# A nanobody against an Actinomycetes response regulator

The starting design was a nanobody (VHH) that sat against a response regulator transcription factor from Actinomycetes through its CDR2 and CDR3 loops. None of these binders was made or assayed; all structures and binding effects were computed.

Target sequence: MTERLMDLVSTGRATASPDPRLDRLSEREVEVLTRVGLGETNDEIASALHLSPATARTYVSRILAKLSARDRPELVVIAHRSGLVR

Starting design: QVQLVESGGSLVQPGGSLRLSCAASGRTSSIKTMGWFRQAPGKEREFVAAIIWLTGTTNYADSAKGRFTLSRDNTKNTVYLQMNSLKPDDTAVYYCAAAEPYNTYLERLPNLYWGQGTQVTVSS

Here is the predicted structure of the unmutated complex.
């Protein structure tokens, strides 16, 4: 686990490449994914984007589905690995 | 079908400042990321900075951090590179670049759009 995580961090950030799955996201979904990648909570995302917390949760769920991601930590990895965030 | 036009390059003294502009035109709706590279005489082209239009997310090369600031004007499809505390080592042709994906690591991407370049010379 630790070695695998270190490999992902090392390769993902150092060799970031396009992720074609991001083409499936709307602009609002890209904004939400960006904030997830920066570590914001659903309440923080809702405040920043002028959404309700329920709507922010819905966006996160849609992004998980569109990217075939298991959970929020995987969204963070995708955002960093794809170069969407630093 | 995307055209990038740089401006603002000139001769300045060490310690001076310049602001470069890059205006995008044509089919700009597909462009998600813009940024700057530079090439000094006899050297390889190197990444300077990038910004994602939609989110304002930026990435800077180590040589630019703390001295250069990249910003955007969404209404003009224009990015600006504010360069402060200029040194002779900053002398180069500065190229604007644009990319279709959301990716601030422009140096890792194929198929970038390029401007013609603007000369920056830092000399006493």
């Amino acid at each position: 686990m630790t070695e695998r995580l270190m490999d992902l961090v090392s390769t993902g950030r150092a060799t970031a490449s396009p992720d074609p799955r991001l083409d499936r996201l709307s602009e609002r979904e890209v904004e939400v994914l960006t904030r997830v990648g920066l570590g914001e909570t659903n309440d923080e995302i809702a405040s920043a984007l002028h959404l309700s917390p329920a709507t922010a949760r819905t966006y996160v769920s849609r992004i998980l589905a569109k990217l075939s991601a298991r959970d929020r930590p995987e969204l963070v990895v995708i955002a960093h690995r794809s170069g969407l965030v630093r | 079908q995307v055209q990038l036009v740089e401006s603002g390059g000139s001769l300045v003294q060490p310690g001076g400042s310049l602001r470069l502009s890059c205006a995008a035109s044509g089919r700009t709706s597909s462009i998600k990321t813009m940024g700057w590279f530079r090439q000094a005489p006899g050297k390889e082209r190197e990444f300077v900075a990038a910004i994602i239009w939609l989110t304002g997310t930026t990435n800077y090369a180590d040589s630019a951090k703390g001295r250069f600031t990249l910003s955007r004007d969404n209404t003009k499809n224009t990015v600006y590179l504010q360069m402060n505390s200029l040194k002779p080592d900053d002398t180069a042709v500065y190229y604007c670049a644009a990319a279709e994906p959301y990716n601030t690591y422009l140096e890792r991407l194929p198929n970038l759009y390029w401007g013609q370049g603007t000369q920056v010379t830092v000399s006493s």

Numbering runs sequentially along each chain, with no antibody scheme, and residues belong to the binder unless labelled as the target's.

In CDR2, Ile52 rested on target Leu84, while Leu54 and Thr55 lay along the target helix bearing Glu27, Val30, Glu31 and Thr34. In CDR3, Asn103 and Thr104 hydrogen-bonded to the target backbone at Ser82 and Gly83, respectively, and Tyr105 covered that glycine. Tyr102 touched target Val30 and Leu84, Pro101 and Leu109 met target Pro18, and Arg108 reached target Thr15.

## Around target Leu84 and Pro18

The first mutant carried leucine in place of both Ile52 and Tyr105, and its predicted affinity decreased sharply. The original residues had touched target Leu84 and Gly83, respectively. The mutant could not be placed reliably on the target, and the loss could not be assigned to either replacement.

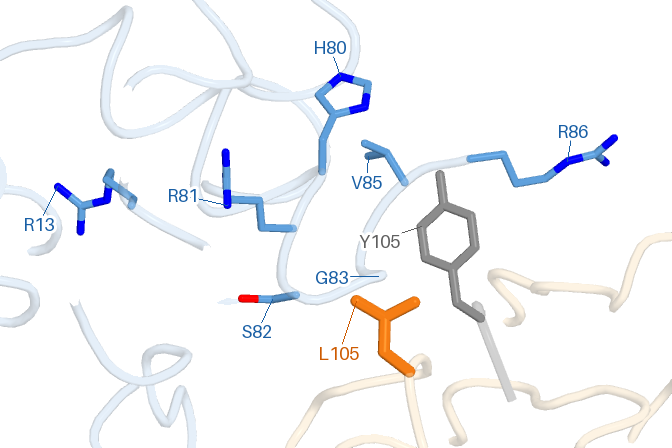
Leucine (orange) in place of Tyr105 (gray), with target residues including Ser82 and Gly83 in blue. Here and below, any dashes link polar atoms that lie close in one sampled model; the description keeps to bonds found in a majority of the models.

I counted phenylalanine in place of Ile52 as a heavy loser for predicted binding. Isoleucine had leaned on target Leu84, but phenylalanine gave no dependable pose. Both are hydrophobic, which suggested that size and shape also mattered here.

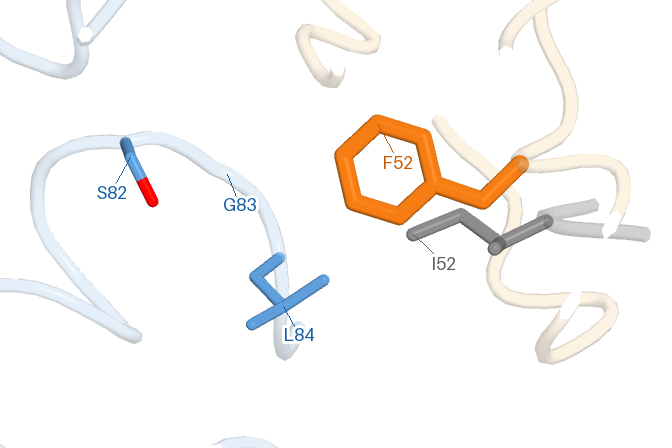
Phenylalanine in place of Ile52, beside target Ser82, Gly83 and Leu84.

Given histidine in place of both Tyr102 and Arg108, and glutamine in place of Leu109, the binder was expected to bind far worse. The old side chains had met target Val30, Leu84, Thr15 and Pro18, and no convincing complex formed without them. Lost nonpolar surface was a plausible cause, though the replacements were not separated.

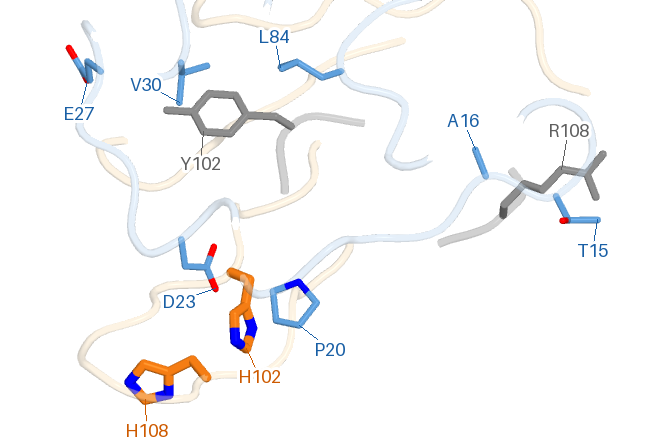
Histidine in place of Tyr102 and Arg108, overlaid on the earlier pose near target Thr15, Val30 and Leu84.

## The target's Glu27 helix and the neighbouring surface

With proline in place of Leu54, the model showed a loss in affinity relative to the baseline, still the starting design. Proline kept the contacts with target Glu27 and Glu31 but no longer reached target Val30. A new salt bridge from Lys76 to target Glu27 apparently did not make up for that hydrophobic contact.

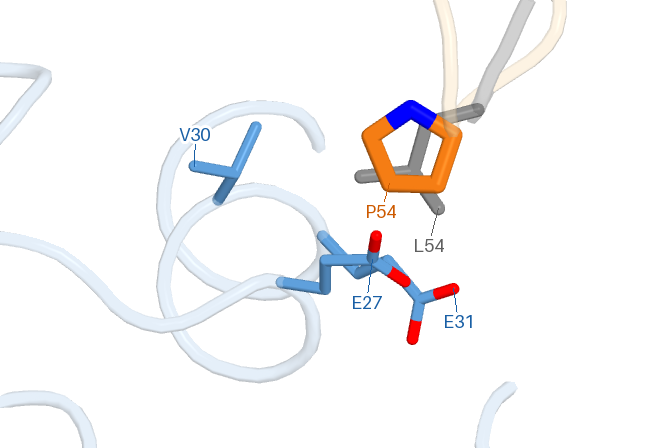
Proline in place of Leu54, facing target Glu27, Val30 and Glu31.

With valine in place of Thr57, tyrosine in place of Asn103 and leucine in place of Tyr105, binding was predicted to get neither stronger nor weaker. Position 57 only grazed the target before and after. Tyr103 exchanged a backbone hydrogen bond at target Ser82 for one at target Ala16 and spread over both target loops, while Leu105 slipped off target Gly83. Gains and losses may have cancelled, and the baseline stayed.

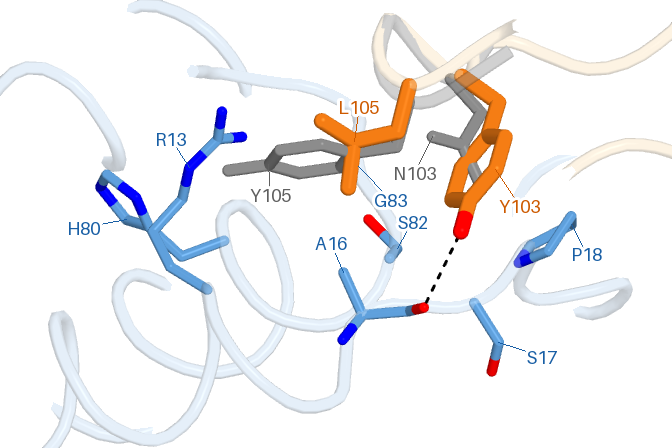
Tyrosine in place of Asn103 and leucine in place of Tyr105, near target Ala16, Pro18, Ser82 and Gly83.

For the mutant with histidine in place of Leu54, computed affinity fell steeply. Leucine had spanned target Glu27, Val30 and Glu31, whereas this mutant had no trustworthy pose. A polar ring was probably a poor match for valine and the hydrocarbon stems of the glutamates.

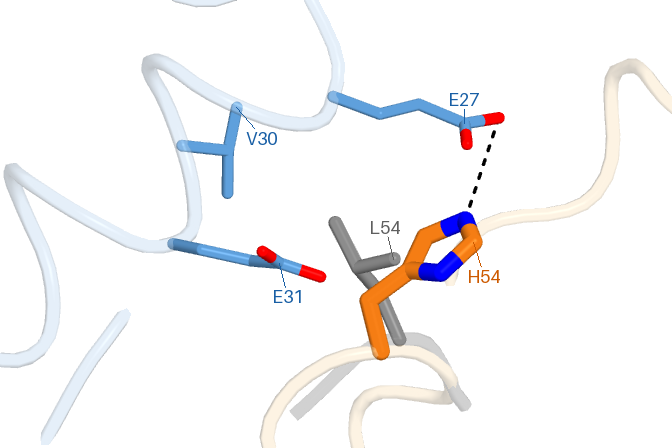
Histidine in place of Leu54, with target Glu27, Val30 and Glu31.

I called valine in place of Thr55 a winner for predicted binding. Valine kept the contact with target Thr34 and added target Glu31. Exchanging a hydroxyl for a methyl preserves the branched shape, and plausibly suited the nonpolar parts of this helix. Elsewhere, Thr57 gained a hydrogen bond to the backbone of target Leu84, and Pro101 left target Pro18. This mutant became the baseline.

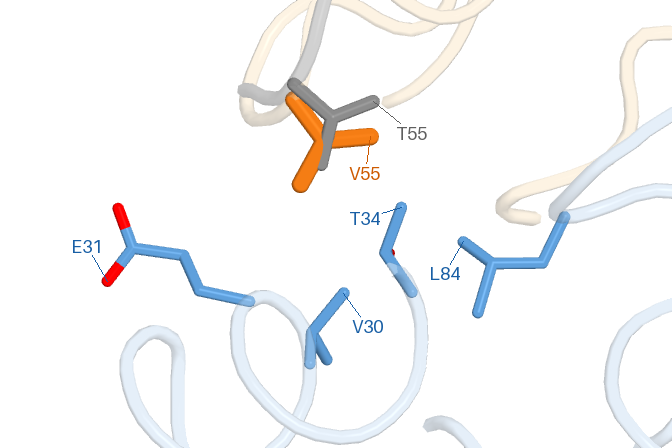
Valine in place of Thr55, beside target Glu31 and Thr34.

## CDR3 and the target loops at Pro18 and Ser82

Given leucine in place of Arg108, the binder was expected to bind about as before. Arginine had no persistent contact in this baseline. Leucine reached target Leu8 and Pro101 returned to target Pro18, but these contacts brought no evident benefit, and Arg108 was retained.

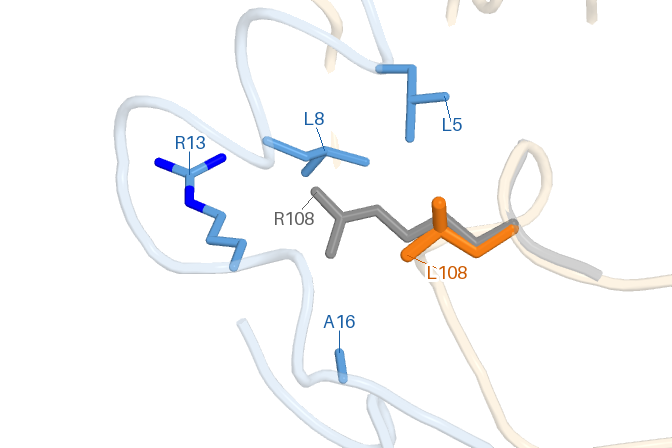
Leucine in place of Arg108 near target Leu8 and Ala16, with the old binder overlaid on the new pose.

With serine in place of Asn103, the model showed a gain in affinity over the baseline. Serine preserved the hydrogen bond to the backbone of target Ser82. Tyr105 and Arg108 gained hydrogen bonds to the target backbone at His80 and Ala16, respectively, and Thr57 settled against target Leu84. The shorter side chain may have let its neighbours seat more closely. Ser103 was carried forward with Val55.

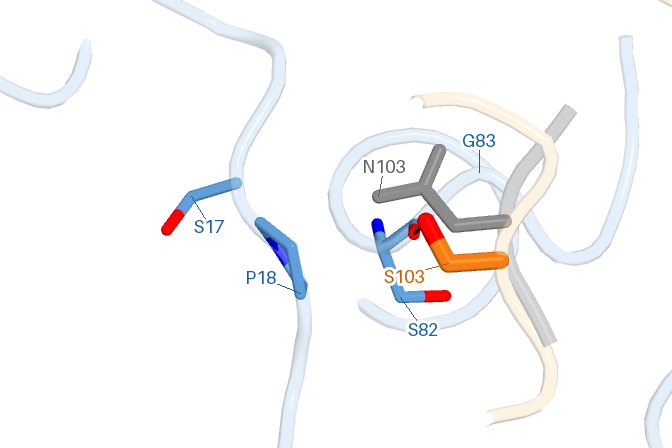
Serine in place of Asn103, near target Pro18, Ser82 and Gly83.

With histidine in place of both Ser103 and Tyr105, and leucine in place of Arg108, binding was predicted to get much weaker. These positions lost their hydrogen bonds to the target backbone at Ser82, His80 and Ala16. His103 lay against the target's Pro18 loop and Leu108 still touched target Ala16, but His105 merely brushed target Arg86. Added packing by Pro101 and Tyr102 apparently could not compensate.

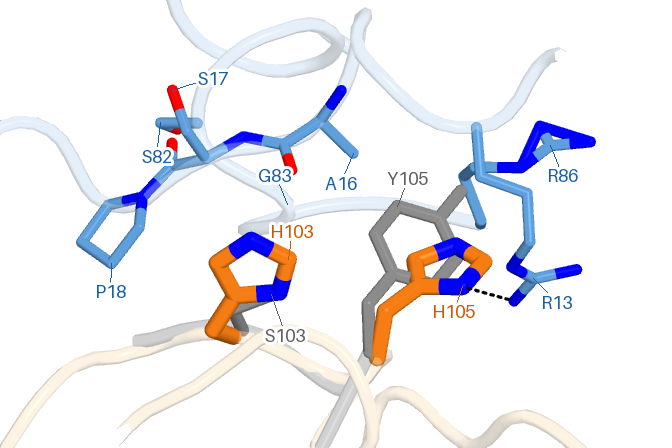
Histidine in place of Ser103 and Tyr105 near target Ala16, Ser82 and Arg86, with the old binder overlaid on the new pose.

With histidine in place of Ser103 alone, the mutant's predicted affinity decreased. Histidine kept the bond to target Ser82 and contacted target Ala16, Ser17 and Pro18. Some neighbours gained contacts, but Thr104 and Tyr105 each lost a hydrogen bond, to target Gly83 and His80, and Thr57 lost its packing against target Leu84. I inferred that the ring disturbed the surrounding fit, and serine stayed.

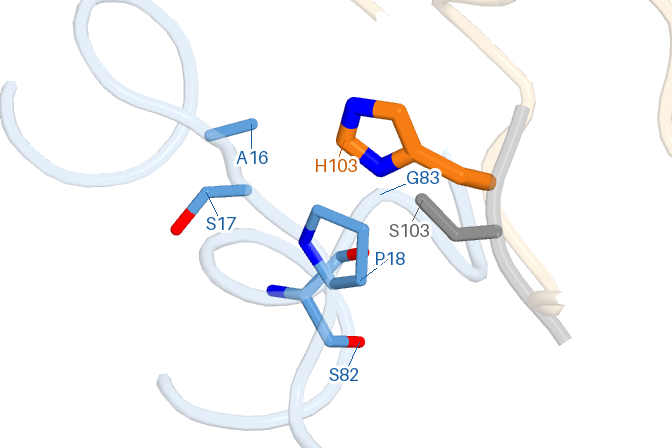
Histidine in place of Ser103, beside target Ala16, Ser17, Pro18 and Ser82.

I rated arginine in place of Pro101, together with phenylalanine in place of Leu109, a winner for modelled binding. Proline had scarcely reached target Asp23, whereas arginine formed a salt bridge with it and lay along target Pro18 and Pro20. Phe109 kept leucine's contact with target Pro18, and Tyr105 added target Ser17. Charge pairing and an aromatic face against proline were both plausible contributors, but neither was isolated. Both replacements entered the baseline.

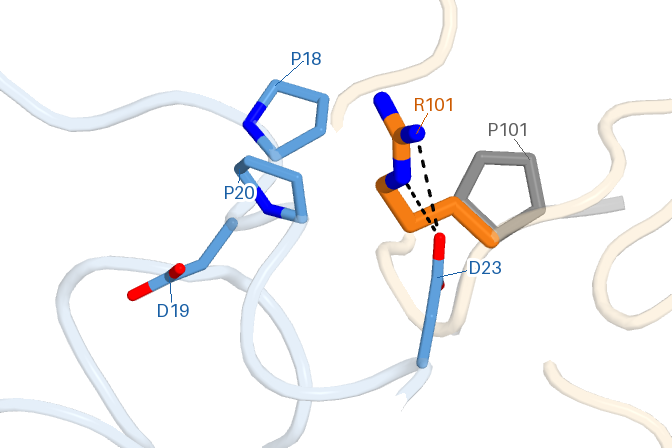
Arginine in place of Pro101, with target Pro18, Pro20 and Asp23.

## CDR2 at target Leu84 and Val30

Given tyrosine in place of Ile52, the binder was predicted to bind far worse. Isoleucine's contact with target Leu84 gave way to an uncertain pose. As with phenylalanine, an aromatic ring seemed poorly shaped for this site.

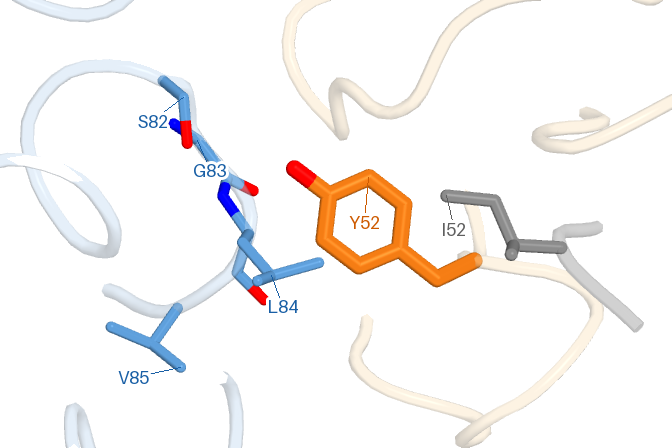
Tyrosine in place of Ile52, near target Gly83, Leu84 and Val85.

With tyrosine in place of Leu54, the model showed a large loss in affinity against the baseline. Tyrosine hydrogen-bonded to target Glu27 but gave up target Val30 and Glu31. Val55 picked up target Val30, while Tyr105 lost its contact with target Ser17 and its bond to target His80. Leucine's aliphatic fit across the helix appeared to be worth more than a new polar bond.

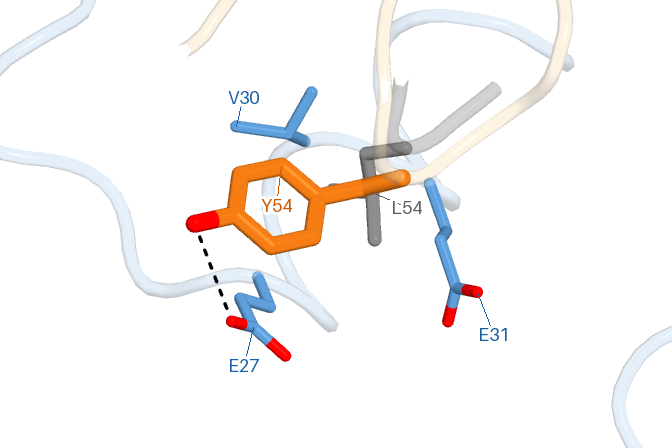
Tyrosine in place of Leu54, facing target Glu27, Val30 and Glu31.

The effect of threonine in place of Ile52 was that predicted binding got much weaker. No reliable pose showed what became of the contact with target Leu84. Threonine branches like isoleucine but is shorter and polar, so branching alone seemed insufficient.

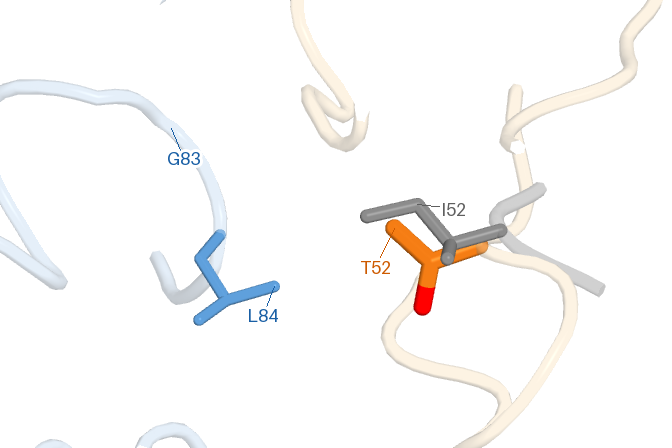
Threonine in place of Ile52, beside target Gly83 and Leu84.

## Along the target's C-terminal segment

For the mutant with leucine in place of Trp53, threonine in place of Ser103 and leucine in place of Tyr105, predicted affinity increased. Position 53 made no lasting target contact either way, so contacts could not explain any part it played. Thr103 kept serine's contact with target Pro18 and its bond to target Ser82. Leu105 lost tyrosine's bond to target His80, but still covered target Ala16, Ser17, Ser82 and Gly83 and added target Pro18. It had hardly engaged the target alongside Tyr103, which suggested that its fit depended on its neighbours. All three replacements were carried forward, with the credit undivided.

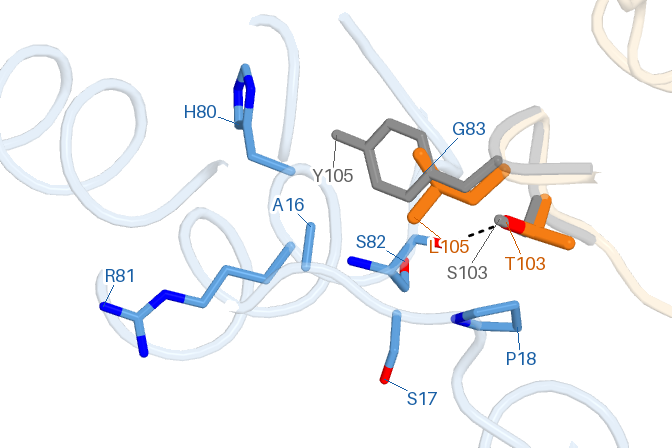
Leucine in place of Tyr105 and threonine in place of Ser103, near target Ala16, Pro18, Ser82 and Gly83.

I judged histidine in place of Thr104 neutral for predicted binding. The main-chain hydrogen bond with target Gly83 survived. Threonine's additional bond to that glycine was exchanged for one to the backbone of target Val85, with packing against target Gly83 and Arg86. The trade appeared even, and Thr104 stayed.

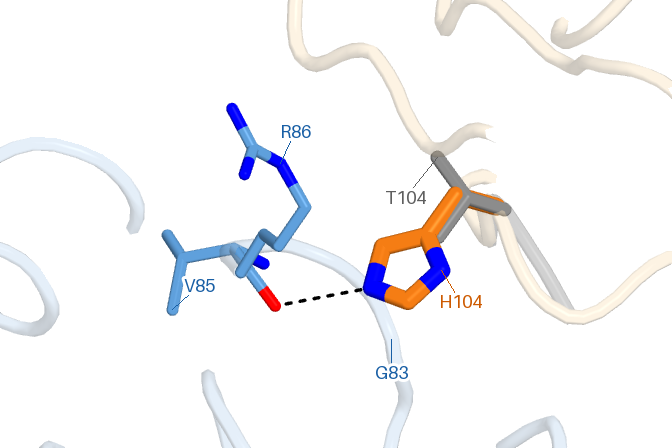
Histidine in place of Thr104, with target Gly83, Val85 and Arg86.

## The whole interface

The best design differed from the start by Leu53, Val55, Arg101, Thr103, Leu105 and Phe109, and it was predicted to bind far better.

Final design: QVQLVESGGSLVQPGGSLRLSCAASGRTSSIKTMGWFRQAPGKEREFVAAIILLVGTTNYADSAKGRFTLSRDNTKNTVYLQMNSLKPDDTAVYYCAAAERYTTLLERFPNLYWGQGTQVTVSS

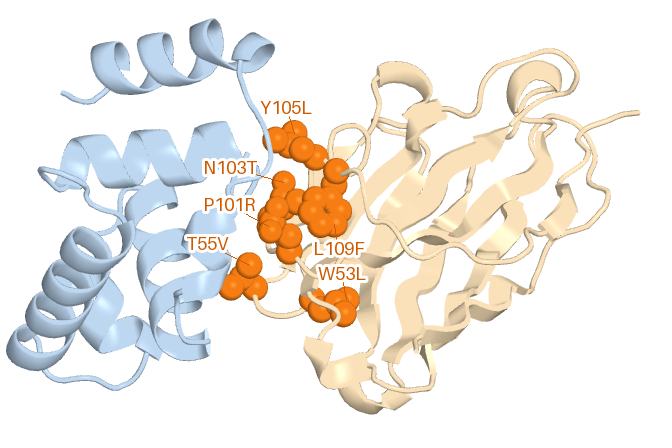
The final complex, with the target pale blue, the binder pale orange and the side chains that differ from the start as orange spheres.

In CDR2, the predictions favored closely fitting aliphatic side chains: isoleucine at 52 against target Leu84, leucine at 54 across target Glu27, Val30 and Glu31, and valine at 55 against target Glu31 and Thr34. Thr57 and Asn59 extended this patch with hydrogen bonds to target Leu84 and Arg86.

In CDR3, they favored a small hydroxyl side chain at 103, bonded to the backbone of target Ser82. Position 104 paired its main chain with target Gly83 and accepted threonine or histidine. Within combined replacements, they favored leucine at 105 spanning the target loops, arginine at 101 reaching target Asp23, and phenylalanine at 109 on target Pro18.

The predictions argued against aromatic rings at 52 or 54, threonine at 52, proline at 54 and histidine at 103. New contacts did not appear to help when they came at the expense of Leu54's packing or the network of hydrogen bonds to the target backbone.